Mutating a minibinder against a DUF3565 domain-containing protein

The target is a DUF3565 domain-containing protein from Gammaproteobacteria.

Target sequence: MDRKILGLHKDGEGDWVAELECFHDQHVRHNPPFFNRSWTTTDKGRESMLGQPIECGRCLQLEWPEGLESLRCTPRFDENSIPRGLQKDHSTKAGVWGLIHVVSGQLRYVCQTPVEREMLLDADSKGIIPPACSTMLRLRVMFVSTWNFLRGLASN

Starting binder sequence: QRIRRKPIPTIFISLDKDYALYVTKVYLAGVMKRKKIEDVTINVEPIIRGDGKLYFKVILNFIEIIYDN

A model of the two together, with the target as the first chain:
Amino acid sequence: MDRKILGLHKDGEGDWVAELECFHDQHVRHNPPFFNRSWTTTDKGRESMLGQPIECGRCLQLEWPEGLESLRCTPRFDENSIPRGLQKDHSTKAGVWGLIHVVSGQLRYVCQTPVEREMLLDADSKGIIPPACSTMLRLRVMFVSTWNFLRGLASN
Amino acid sequence: QRIRRKPIPTIFISLDKDYALYVTKVYLAGVMKRKKIEDVTINVEPIIRGDGKLYFKVILNFIEIIYDN
């Protein structure tokens, strides 16, 4: 998944780290011939890359970012009460993560970005929705679920 | 205690087989960082979907090992 760079900082080893719109951090090394990112070596180069996309491997891994703050949590929904907006072509806003908690039963969910991924959720598994990921549900079984929508804390 | 659990398979579907395999391997690397797993298999099945196009279904299976203390 491509994510915009919102900031850059050095870590304790002196390596540059890109702060991404998904609230993941990614190391961005200039180590030719293996990693050729000469833009990291100058202030002007780094400033020019703000707002530009890079691939986030942690989003592909469905890795939960640290420090997300809940925006809202839905009431419980079953197969009869779940809103149509959550069933098909649902996408969170940029920077907003989703978390599906299945209370009972089973919920089949499909994330369509960057490739279609199908998962069957139950009480022992949570559905992670990365920001701006298009999702749908395949409602074939009875279930009860709650949904939480979260974002990272503002920088102070 | 060592408990073996077989999660329901994770399935990746794309028109682009190589990209689906890449995403599957990245996802698997993430699982391996967080869980003890064994018996990993990745299988690719060609499928024709309702639009008449050939897709590649990548099926990731593994056994999760849970230590009961």

Every structure and effect described here is computed, not measured.

The F12Y, I13K, G30N variant looks like a far worse binder than the starting design in the prediction. Originally, binder F12 rests against target V115 and R117, binder I13 pairs its backbone with target E116, and G30, in the binder's first helix, grazes target Q61. The variant has no reliable docked position, so the cause cannot be traced, and the starting design remains the current lead.

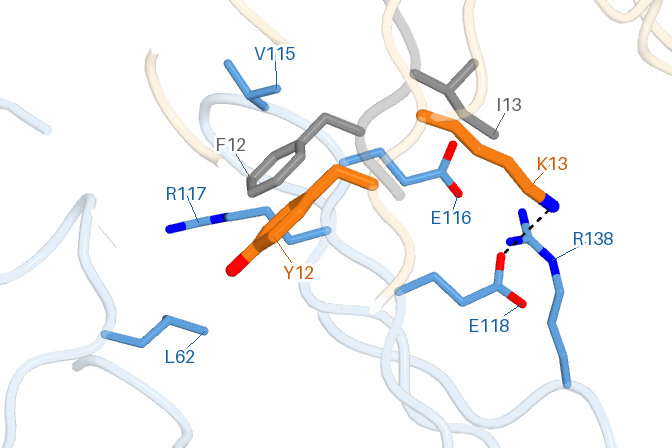
I13K and F12Y near target V115, E116 and R117, with old side chains gray, new ones orange and target residues blue. Here and below, any dashes link polar atoms that lie close in one sampled model; the text goes by what most predictions agree on, which may be fewer bonds.

T10V, I13T and Y67K together strengthen predicted binding and become the current lead. In the binder's first strand, V10 keeps threonine's contact with target R117 and adds M119, plausibly because a methyl suits methionine better than a hydroxyl does. T13 preserves the backbone hydrogen bond and packing with target E116, while position 67 has no stable contact before or after. Some helix contacts with target Q61 lapse, and no mutation can take sole credit.

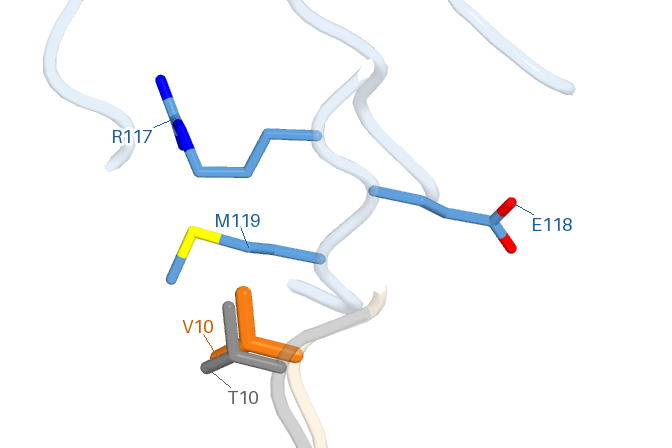
T10V beside target R117, E118 and M119.

If F12Y, Y22M and V23F are made, the binder is expected to bind far worse than the current lead. Y12 keeps target R117 but loses V115. On the helix, M22 cannot replace the tyrosine's hydrogen bond to target E55, and the bulkier F23 reaches target L60 as well as V115. The binder shifts, losing contacts with target P114 and the Q61 backbone, which suggests that the extra bulk fits poorly. The mutations are dropped.

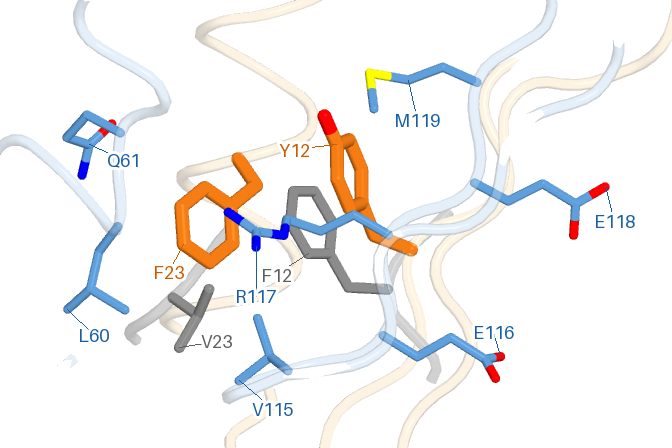
F12Y and V23F near target L60, V115 and R117.

According to the structural model, K6L, I11E and T13H greatly decrease binding, and no credible complex forms. In the current lead, which stands, binder K6 makes a salt bridge with target D122, while binder I11 and T13 pair their backbones with target E118 and E116. Removing a positive charge and adding a negative one beside these acids is a plausible cause, though an unconfirmed one.

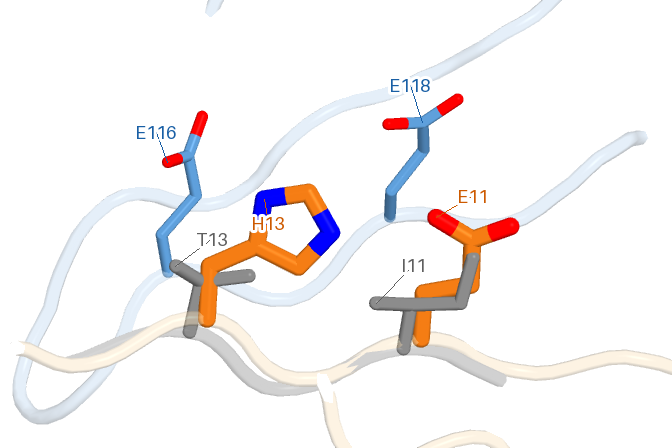
I11E and T13H beside target E116 and E118.

Predicted affinity for the P9E variant goes up, making it the current lead. Both proline and glutamate only brush target E118 and M119, so contacts do not explain the gain. Proline lacks an amide hydrogen and restricts the backbone, and replacing it may let the binder's first strand take a more regular shape.

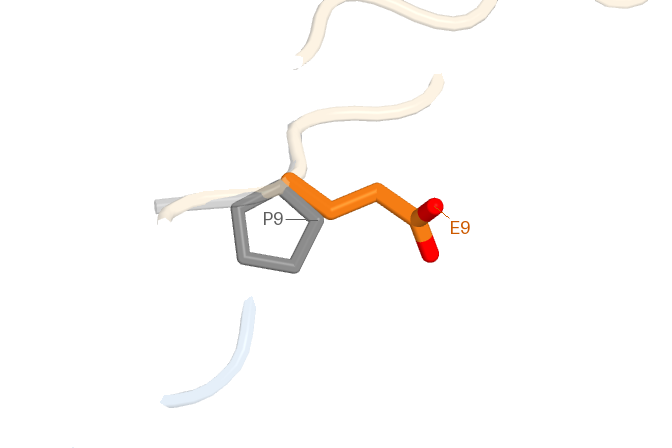
P9E, with no target residue near enough to be drawn.

R4S, K6E and Y22L amount to a predicted loss for binding and are not kept. S4 gives up arginine's salt bridge with target D124. E6 gives up lysine's bridges with target D122 and D124 and puts a like charge beside the latter. L22 loses the hydrogen bond and packing with target E55. Each mutation removes a partner for a target acid, so any could contribute.

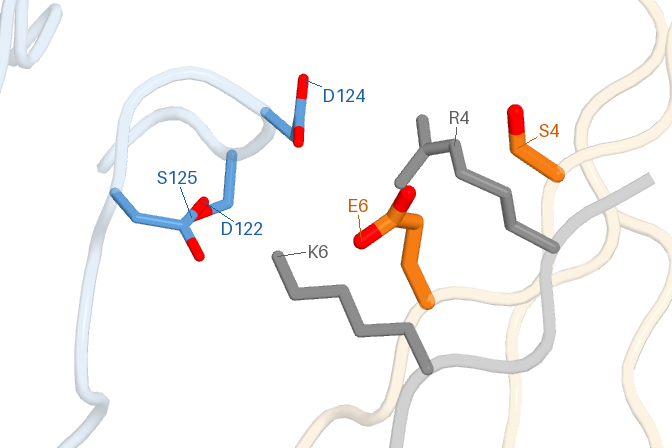
K6E and R4S near target D122, D124 and S125.

The F12I, Y19E, Y22R variant looks like a better binder than the current lead in the model, and replaces it. R22 turns a hydrogen bond with target E55 into a salt bridge, and binder R34 gains one with target E63. Packing becomes lighter: I12 only skims target V115 through R117, and E19 keeps V115 but loses P114. Better charge pairing may outweigh the lost aromatic contacts, although the mutations are not tested separately.

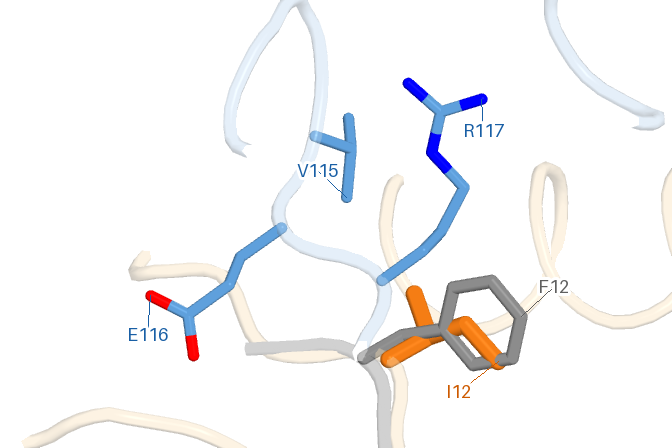
F12I beside target V115, E116 and R117.

T13I, V26L and R34K weaken modelled binding, so the current lead stays. I13 makes the same contacts with target E116 as threonine. L26 retains a hydrogen bond from its backbone to target Q61 but loses valine's packing against L60 and Q61, hinting that the longer side chain fits less well. K34 still touches target E63, but loses the salt bridge to it and the hydrogen bond to the Q61 backbone.

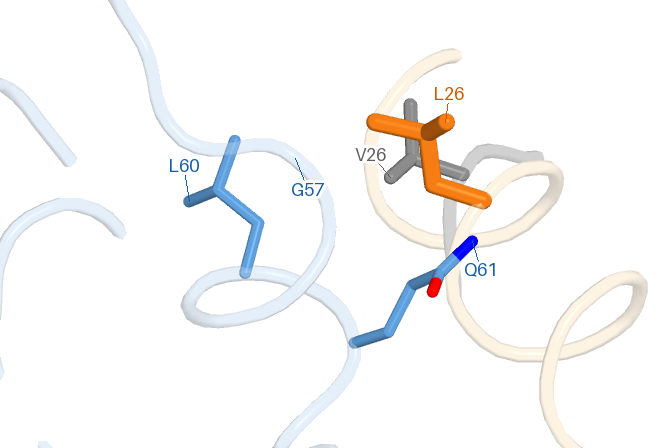
V26L near target G57, L60 and Q61.

If R34K is made alone, the binder is expected to bind about equally well, and the current lead keeps its arginine. Here lysine holds both the packing and the salt bridge with target E63, losing only the hydrogen bond to the target's Q61 backbone. That bond seems dispensable, and the previous variant's loss more likely involves position 26 or 13.

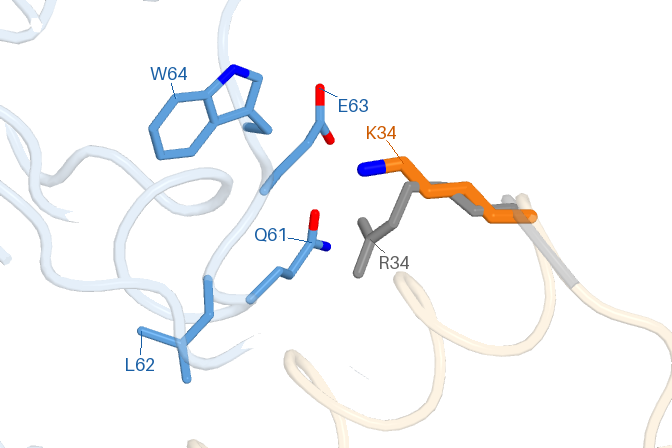
R34K near target Q61, L62 and E63.

According to the structural model, K6Y, V23W and K33H sharply decrease binding, and they are discarded. Y6 still lies against target D124 but cannot form salt bridges with it or D122. H33 loses the bridge to target E63, along with an unfavorable approach to target R58. W23, like phenylalanine earlier, touches target L60 and V115. The bridges from binder R4 and R22 also vanish, perhaps because the large ring displaces the binder.

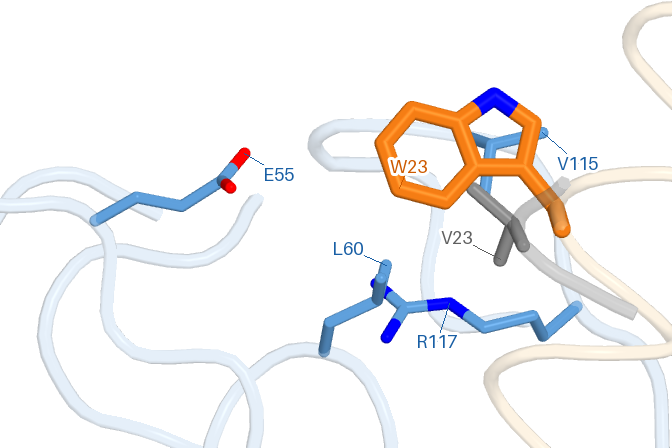
V23W among target E55, L60, V115 and R117.

Predicted affinity for the V26E, K33R, R34K variant goes down, leaving the current lead in place. E26 makes only glancing contact with target L60 and Q61, where valine packs. R33 keeps the salt bridge to target E63 and adds a hydrogen bond to Q61, while K34 retains only its packing on E63. Since R34K alone is about neutral, a carboxylate beside the target's leucine is the likeliest problem.

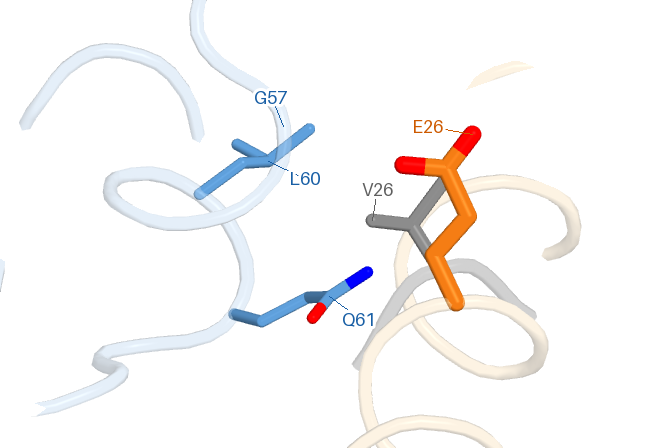
V26E near target G57, L60 and Q61.

R4M, E9L and R22M are a large predicted loss for binding and are rejected. The methionines lose the arginines' salt bridges to target D124 and E55, and binder K6 also lets go of D124. L9, like glutamate, merely skirts target E118 through L120. The missing charge pairs are the most evident explanation.

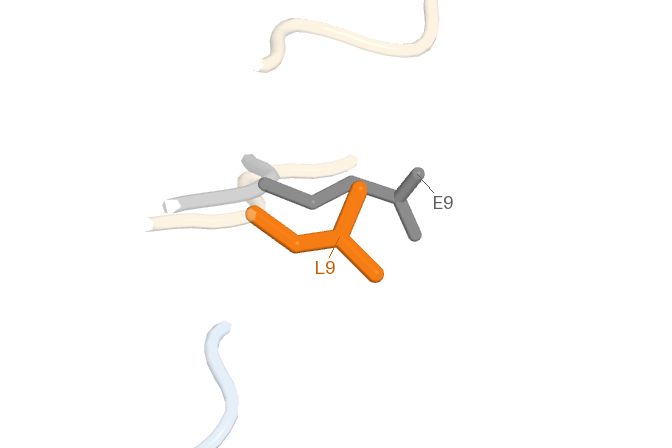
E9L, with no target residue within drawing range.

The E9L, I12K, A29H variant looks like a far worse binder than the current lead, with no dependable complex predicted, and is set aside. All three replaced residues touch the target only lightly: E9 near target E118 through L120, I12 near V115 through R117, and A29 near Q61. A lysine beside target R117 could be repelled, but the contacts cannot settle the cause.

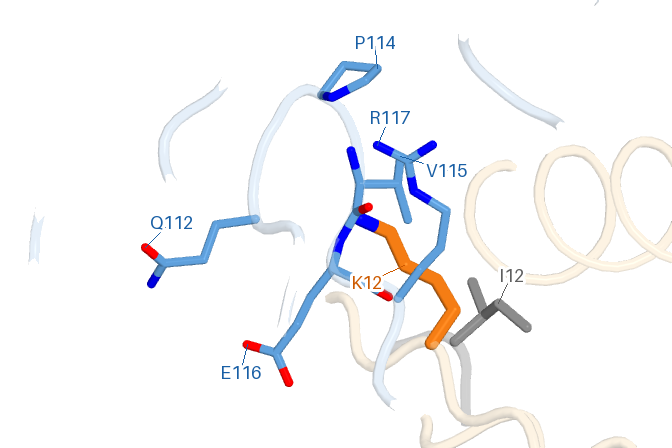
I12K near target V115, E116 and R117, with the variant overlaid on the earlier design's pose.

R4S, I12Y and E19D weaken predicted binding and are not adopted. Y12 packs more fully against target V115 and R117 than isoleucine does, but the shorter D19 hardly reaches V115. S4 again loses the salt bridge to target D124, as does binder K6. The added aromatic packing apparently does not compensate.

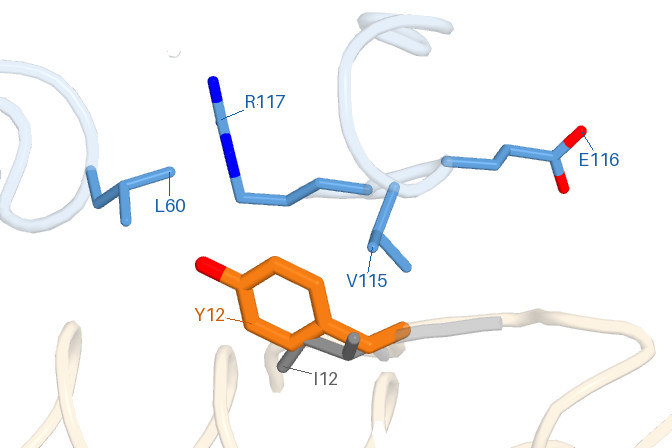
I12Y near target V115, E116 and R117.

If R34I is made, the binder is expected to bind about as well as the current lead, which is retained. Isoleucine loses all of arginine's contacts with target Q61 and E63. Neighboring binder K33 still pairs with E63 and gains a hydrogen bond to Q61, which may explain why the loss costs so little.

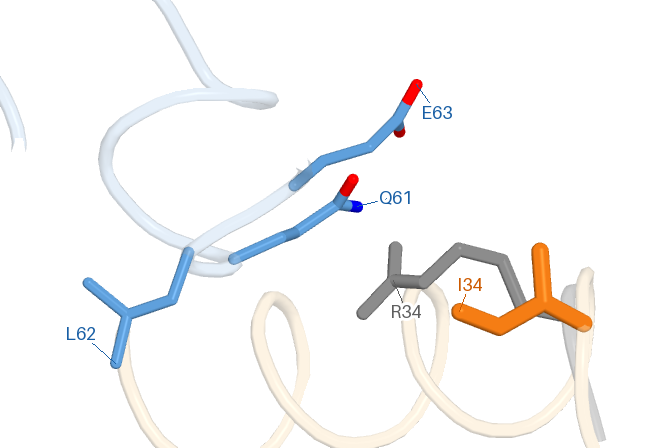
R34I near target Q61, L62 and E63.

According to the structural model, V26Y, A29L and G30Q decrease binding greatly, so they are not carried forward. Y26 touches target Q61 but loses L60 and the hydrogen bond from its own backbone. L29 has no lasting contact, while Q30 packs against target Q61, which glycine only grazes. Binder K33 also loses its bridge to target E63. Larger side chains may hold this part of the helix away from the target.

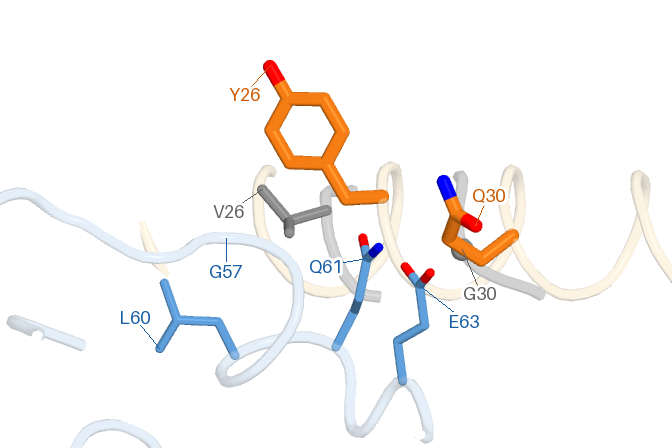
V26Y and G30Q near target L60, Q61 and E63.

The best design overall is therefore the lead established by F12I, Y19E and Y22R, which also carries P9E, T10V, I13T and Y67K. It is predicted to bind far better than the starting design, with a confidently modelled interface.

Final binder sequence: QRIRRKPIEVIITSLDKDEALRVTKVYLAGVMKRKKIEDVTINVEPIIRGDGKLYFKVILNFIEIIKDN

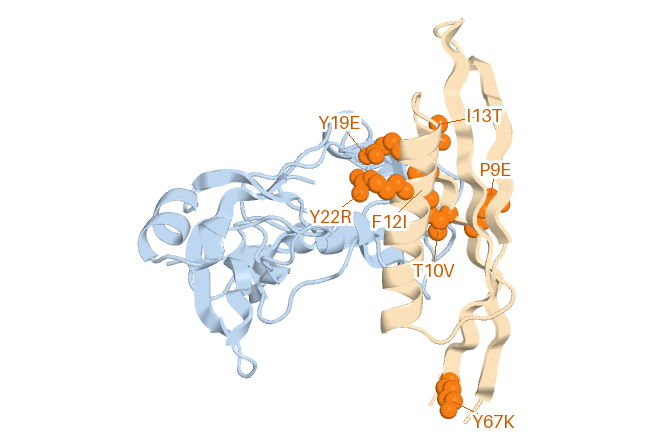
The whole final complex, with the target pale blue, the binder pale orange and side chains that differ from the start as orange spheres.

The predictions favor a binder strand whose positions 11 and 13 pair through the backbone with target E118 and E116, with valine at 10 against target M119 and glutamate rather than proline at 9. They also favor positive side chains facing the target's acids: binder R4 and K6 at D124 and D122, R22 at E55, and K33 at E63. Binder R49 pairs with target E116 but is never varied, while position 34 accepts lysine or isoleucine in place of arginine.

On the helix, the predictions favor compact hydrophobic residues, with binder V23 against target V115 and binder V26 against target L60 and Q61. Binder E19 and Y27 add packing on target V115 and on Q61 and L62, respectively. The changes to avoid are aromatics at 23, larger or charged residues at 26, tyrosine or lysine at 12, and loss of the positive charges at 4, 6 and 22. These cautions come from combined mutations, so the cost of each one alone remains uncertain.